# Mutating a nanobody against a glutaredoxin-like protein

The nanobody covers a surface made of a loop rich in alanine, threonine and proline, neighbouring strands, and a helical stretch, with acidic side chains scattered among them. This surface belongs to a glutaredoxin-like domain-containing protein from Actinomycetes.

Target: MNDQSGDSTAEASTAPATTAPVTVTLMVRRTCGSCARVREQISPVCAALGVRLEVVDVDAETALAVEFGDRVPVVLVDDEEIACWEIDDEELEDAVRAARAARA

Starting nanobody: EVQLVESGGGLVQPGGSLRLSCAASGFTFSDYAMSWVRQAPGKGLEWIGRIREGLPPLYNPSLESLVTISRDNSKNTLYLQMNSLRAEDTATYYCARASRASLGLNIESLDYWGQGTTVTVSS

Predicted structure:
């Protein structure tokens, strides 16, 4: 049976949660020289913000390799791509704050 | 064709434990993030968590102490272990697959759903 739930990201405290906590995802590849640098750059930013960072090897899943593999490193906040190759710390901080505000 | 079939539901006493299973077929199981979702009687859907290759599972913080998600790619099977169950955990539990290349972070990203298995926690 199809579910009847709509998008509930805007709902306040009474609805069951339909989404994960805000998550930063870094798409990487073993052959990517700059991926380690970006990981080292954004790890302390995520720690200071108290936001989850997931580092995903795109070659673990075929569809990720197809979608992101030529553009690594790719930084996403939730499902939204924020940047590829390089990111400013402020750009990341702003995206995380916006995702948190959208949940509030 | 994609099929997801949940099993292992039933009646359990408060404080008890239960393991749900989801048999997957019709797609390359390890290529997709997989999720569990539940719906208590008279309530909306509640996202429980997600598992994907190469990462530890991610959970709804309100349920994290209650649940463990695992998968066995050799059996094409997703599992939900539930412990210390309470009456409010009475619900239909659904197995769902995230769409291709999706991060599996919300119910809107889930493209195929099982028919669900019912768990009743009876005092």
């Amino acid at each position: 049976m199809n579910d009847q739930s709509g998008d509930s990201t805007a709902e306040a405290s009474t609805a069951p949660a339909t989404t994960a906590p805000v998550t930063v995802t870094l798409m990487v590849r073993r052959t990517c020289g700059s991926c380690a640098r970006v990981r080292e750059q954004i790890s302390p930013v995520c720690a200071a913000l108290g936001v989850r960072l997931e580092v995903v090897d795109v070659d673990a899943e075929t569809a990720l390799a197809v979608e992101f593999g030529d553009r690594v490193p790719v930084v996403l906040v939730d499902d939204e791509e924020i940047a590829c190759w390089e990111i400013d710390d402020e750009e990341l901080e702003d995206a995380v704050r916006a995702a948190r505000a959208a949940r509030a | 064709e994609v099929q997801l079939v949940e099993s292992g539901g039933g009646l359990v006493q408060p404080g008890g434990s239960l393991r749900l299973s989801c048999a997957a077929s019709g797609f390359t199981f390890s290529d997709y993030a997989m999720s569990w979702v539940r719906q208590a009687p008279g309530k909306g859907l509640e996202w429980i968590g997600r598992i994907r290759e190469g990462l530890p599972p991610l959970y709804n913080p309100s349920l994290e102490s209650l649940v463990t998600i695992s998968r066995d790619n050799s059996k094409n099977t997703l599992y939900l272990q539930m412990n210390s169950l309470r009456a409010e955990d009475t619900a239909t539990y659904y197995c769902a697959r995230a769409s291709r290349a999706s991060l599996g972070l919300n119910i809107e990203s889930l493209d195929y759903w099982g028919q669900g298995t019912t768990v009743t926690v009876s005092s």

Every structure and outcome here is a prediction, with no measured affinity behind it. Residues are numbered sequentially along each chain, not by an antibody scheme. Each trial mutates the best design so far, called the template, and is compared with it.

## Trial 1: L105A and E108R

Q: In the binder's CDR3, Leu105 rests against target Ala20 and Asp78 and forms backbone hydrogen bonds with Thr19 and Ala20. Glu108 has no lasting partner. What do L105A and E108R do?

A: Predicted affinity decreases sharply, and no reliable binding pose emerges. Losing leucine's bulk may loosen the grip on the target loop, but the charge reversal could also be responsible.

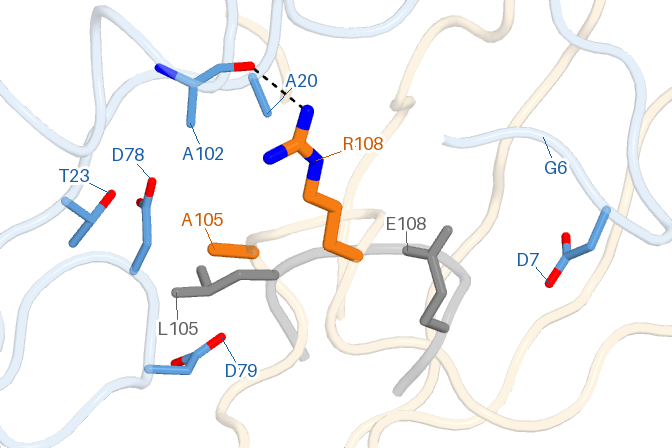
L105A and E108R near target Ala20, Thr23, Asp78 and Asp79, with old side chains gray, new ones orange and target residues blue. Here and below, any dashes link polar atoms that lie close in one sampled model; the text counts only contacts that most of the models share.

## Trial 2: E53M

Q: Glu53 in CDR2 makes a backbone hydrogen bond to target Glu61. How does E53M fare?

A: It is a better predicted binder and becomes the template. Met53 lies against target Ala60, although the hydrogen bond goes, as does binder Leu103's contact with target Asp79. Removing a negative charge beside Glu61 probably helps.

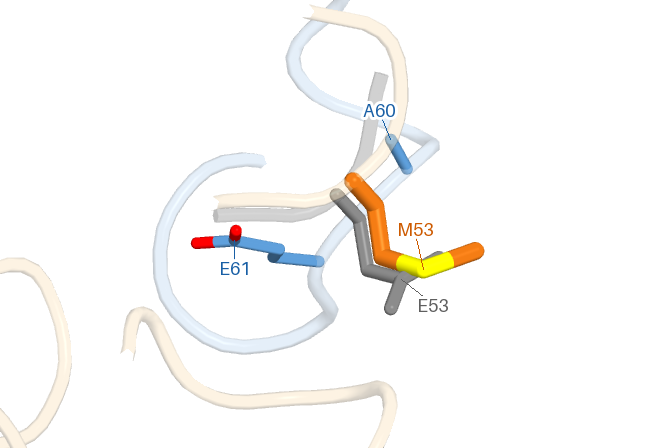
E53M beside target Ala60 and Glu61.

## Trial 3: D31L and P56W

Q: Asp31 in CDR1 grazes target Glu61 and Thr62, while Pro56 in CDR2 has no regular contact. What follows from D31L with P56W?

A: The variant is a far poorer predicted binder and cannot be placed on the target with confidence. Either losing the polar aspartate or replacing a loop-shaping proline with bulky tryptophan might explain this.

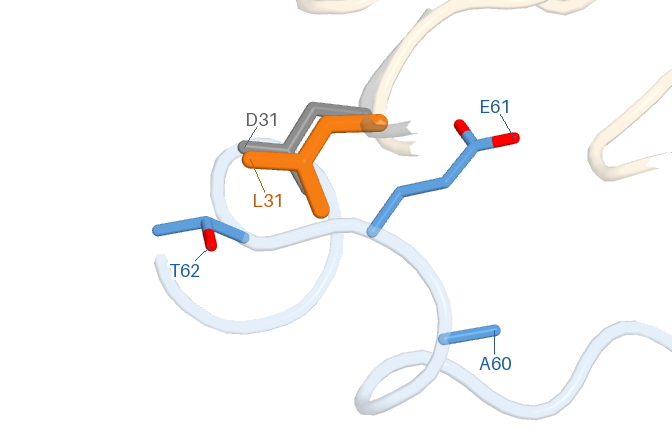
D31L laid onto the template's pose, near target Ala60, Glu61 and Thr62.

## Trial 4: L103I

Q: Leu103 in CDR3 sits against Thr25 on a target strand. What does its isomer do in L103I?

A: Predicted affinity decreases greatly. Ile103 keeps Thr25 and adds target Asp78 and Asp79, but binder Glu46 and Trp47 lose their hold on target Pro16, Ala17 and Thr18. Branching nearer the backbone may reposition CDR3 at the framework's expense.

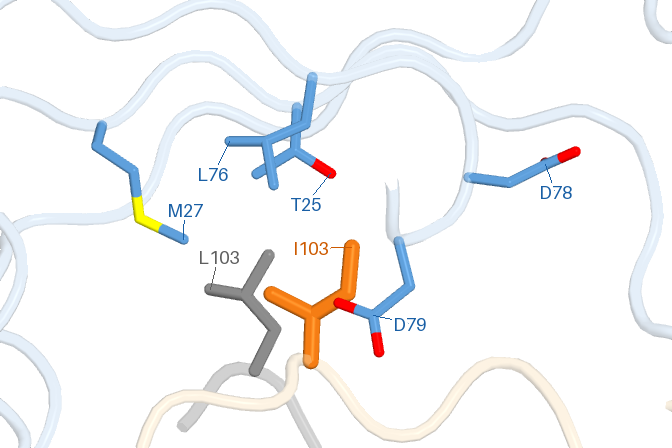
L103I among target Thr25, Met27, Leu76, Asp78 and Asp79.

## Trial 5: P57E and R100I

Q: Pro57 in CDR2 makes no consistent contact, and Arg100 in CDR3 touches Ala63 on the target helix. What comes of P57E with R100I?

A: A much poorer predicted binder results. Ile100 still meets Ala63, but the pose shifts, the framework loses target Pro16 through Thr18, and binder Asp31 approaches the like-charged target Glu61. Losing proline's rigidity is one possible cause.

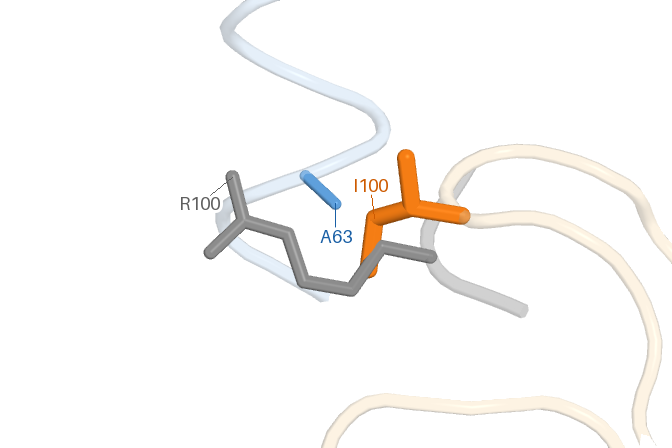
R100I beside target Ala63.

## Trial 6: D31S and Y59R

Q: Binder Asp31 lightly touches target Glu61 and Thr62, and Tyr59 in CDR2 brushes target Pro21. How do D31S and Y59R fare together?

A: There is a large decrease in predicted affinity. Ser31 only grazes Glu61 and Arg59 finds no stable partner, although CDR3 gains contacts with target Asp79. These small changes do not explain so large a loss.

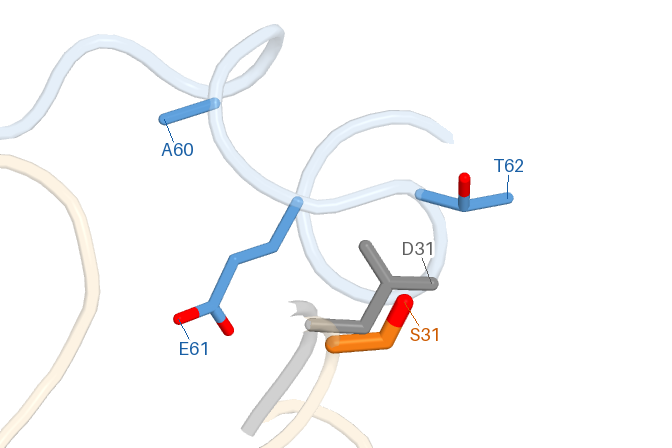
D31S near target Ala60, Glu61 and Thr62.

## Trial 7: D31R

Q: Binder Asp31 lies near target Thr62 and the acidic Glu61. What happens when D31R reverses its charge?

A: Predicted affinity decreases steeply, leaving no trustworthy pose. Simple charge matching would suggest the opposite, so this site may need aspartate's short, hydrogen-bond-accepting side chain.

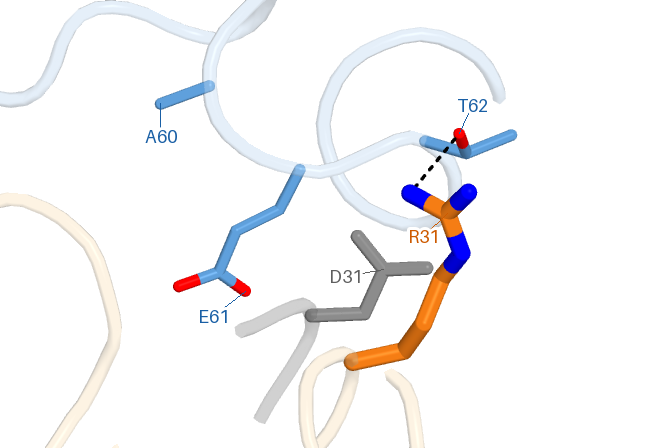
D31R with target Ala60, Glu61 and Thr62.

## Trial 8: R100E and L105F

Q: Binder Arg100 meets target Ala63, while Leu105 nestles among target Ala20, Thr23 and Asp78, bonding to Ala20 backbone to backbone. What about R100E with L105F?

A: This is a poorer predicted binder. Both positions keep their partners, and binder Ser102 gains a hydrogen bond to target Asp79, so contacts offer no explanation. Another acid facing an acidic surface, or an awkwardly fitting ring, could be the cost.

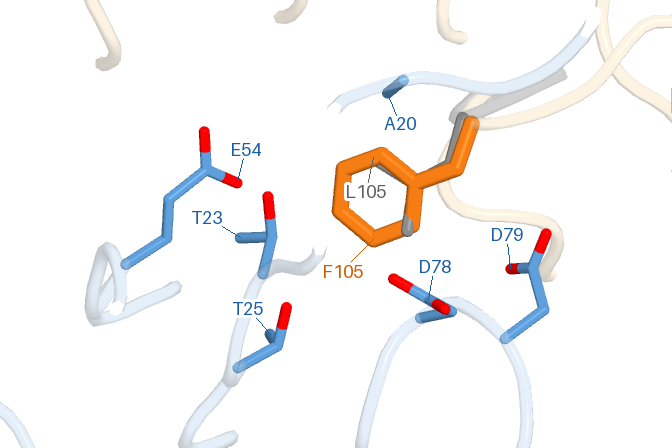
L105F among target Ala20, Thr23, Thr25 and Asp78.

## Trial 9: L55V

Q: Leu55 in CDR2 lies across target strand residues Glu54 and Val56. What does shortening it with L55V do?

A: Predicted affinity increases, and L55V joins E53M in the template. Val55 retains only Glu54, while binder Pro56 gains a backbone hydrogen bond to target Arg52. The smaller side chain may let CDR2 settle closer, even though binder Arg50 now nears that same positive residue.

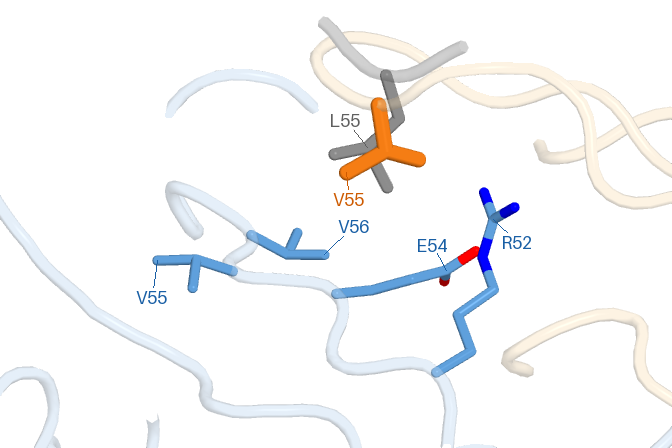
L55V beside target Arg52, Glu54, Val55 and Val56.

## Trial 10: M53S and A98G

Q: Binder Met53 now just skims target Ala60 and Glu61, and Ala98 in CDR3 has no persistent contact. What is the effect of M53S with A98G?

A: Predicted affinity is essentially unchanged, so the template stays. Ser53 skims the same residues, and binder Leu103 loses target Thr25. Methionine's bulk seems dispensable, unless the mutations offset each other.

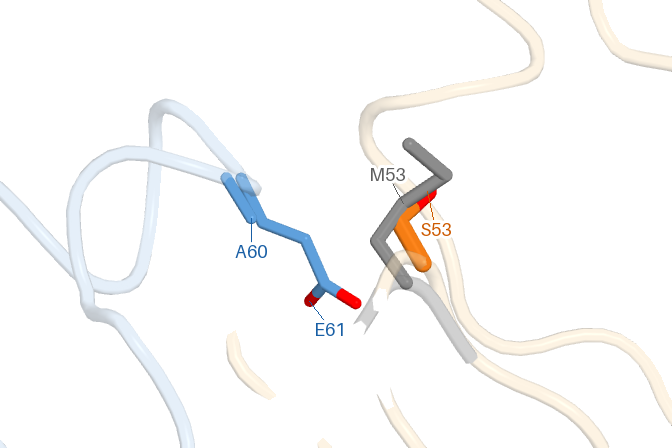
M53S beside target Ala60 and Glu61.

## Trial 11: R52H and A101W

Q: The binder's own Arg52, in CDR2, forms a salt bridge with target Glu61. Ala101 in CDR3 fits against target Ala63 and Glu67. Where do R52H and A101W lead?

A: They give a far poorer predicted binder with no dependable pose. Histidine, shorter and mostly neutral, probably cannot keep the bridge, and tryptophan may crowd the helix. Their effects cannot be separated here.

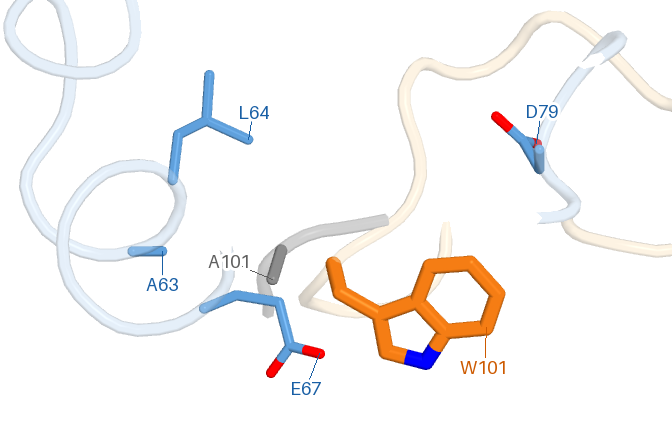
A101W near target Ala63, Leu64, Glu67 and Asp79.

## Trial 12: R100K

Q: Binder Arg100 leans on target Ala63. How does R100K, which keeps the positive charge, compare?

A: It is about as good a predicted binder, and is not carried forward. Lys100 touches Ala63 too, suggesting that arginine's particular head group is unnecessary.

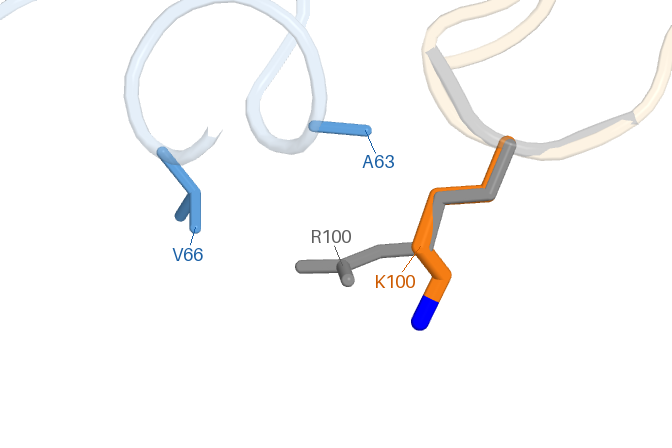
R100K near target Ala63 and Val66.

## Trial 13: D31S

Q: In the current template, binder Asp31 rests on target Thr62 and hydrogen-bonds to its backbone and side chain. What does D31S do alone?

A: Predicted affinity decreases. Ser31 loses those bonds and only brushes target Glu61 and Thr62. Its short hydroxyl side chain apparently cannot stand in for a carboxylate.

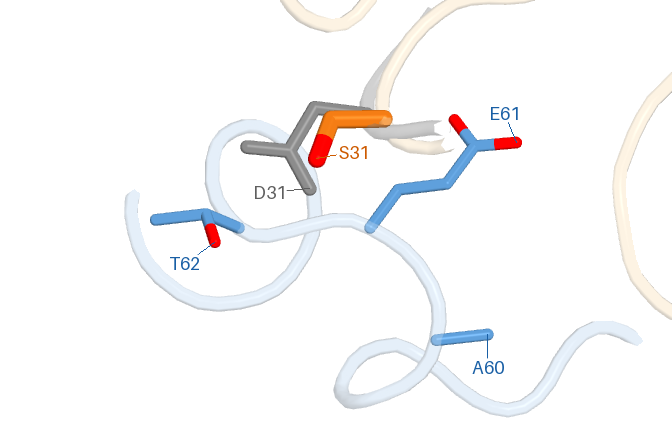
D31S beside target Ala60, Glu61 and Thr62.

## Trial 14: M53S and R100P

Q: Binder Met53 grazes target Ala60 and Glu61, and Arg100 contacts target Ala63. What happens with M53S and R100P?

A: Predicted affinity increases, and both mutations enter the template. Ser53 and Pro100 touch those partners only faintly, so contacts do not account for the gain. Proline may stiffen CDR3 in a suitable shape, but it is never tested alone.

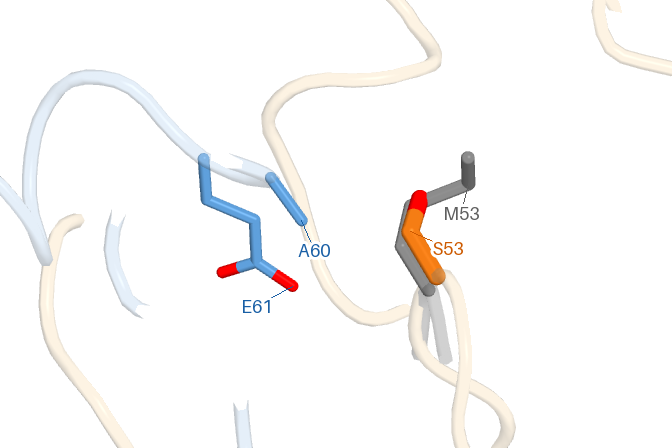
M53S with target Ala60 and Glu61.

## Trial 15: D31I and S53R

Q: Binder Asp31 hydrogen-bonds to target Thr62, while Ser53 sits at the edge of target Ala60 and Glu61. How do D31I and S53R fare?

A: The pair makes a poorer predicted binder. Arg53 settles against Ala60, but the nonpolar Ile31 cannot keep the bonds to Thr62. That loss is a likely contributor, given the result of D31S alone.

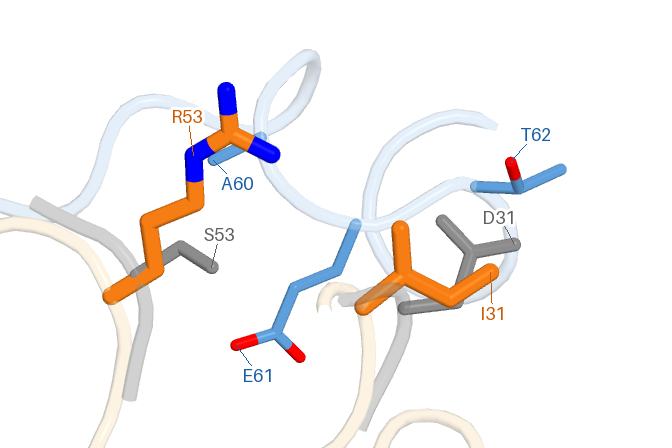
D31I and S53R near target Ala60, Glu61 and Thr62.

## Trial 16: R50E and R52N

Q: In CDR2, binder Arg50 forms a salt bridge with target Glu54 while lying near target Arg52, and binder Arg52 pairs with target Glu61. What do R50E and R52N bring?

A: Predicted affinity decreases sharply, and the pose becomes uncertain. Neither new side chain can form a salt bridge with an acid, and binder Glu50 would probably repel target Glu54.

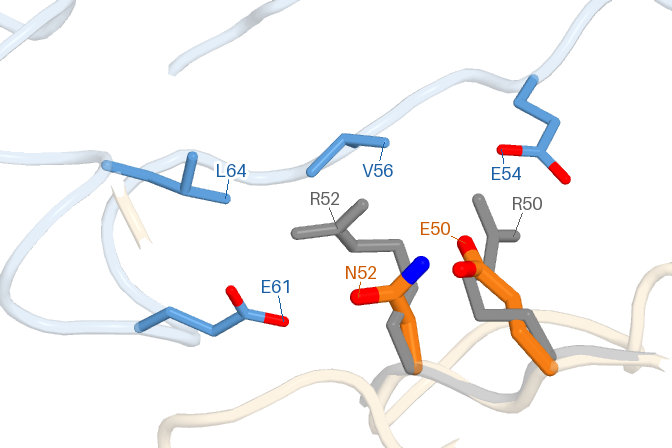
R50E and R52N laid onto the template's pose, near target Glu54, Val56, Glu61 and Leu64.

## What the target wants from a binder

The best design comes from trial 14. It carries E53S, L55V and R100P relative to the start and is a far better predicted binder, with a confidently modelled interface.

Final nanobody: EVQLVESGGGLVQPGGSLRLSCAASGFTFSDYAMSWVRQAPGKGLEWIGRIRSGVPPLYNPSLESLVTISRDNSKNTLYLQMNSLRAEDTATYYCARASPASLGLNIESLDYWGQGTTVTVSS

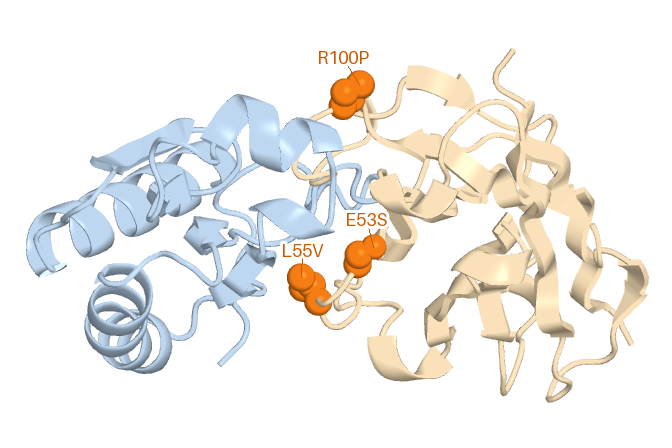
The final complex, with the target pale blue, the binder pale orange and side chains that differ from the start as orange spheres.

The predictions favor a binder that holds the target's Pro16 to Pro21 loop through backbone hydrogen bonds from Trp47, Leu105 and Ile107. They favor keeping binder Arg50 and Arg52 opposite target Glu54 and Glu61, and a small Ala101 against the helix, although these positions and Leu105 are only mutated in pairs. Single mutations support binder Asp31 beside target Thr62, leucine over isoleucine at 103, and the compact valine at 55.

Binder position 53 does well with a neutral side chain, and position 100 accepts lysine or, alongside Ser53, proline. The predictions argue against replacing Asp31, removing the salt bridges, or adding acids opposite this acidic surface. They also disfavor gaining local contacts at the price of the framework's hold on the target loop.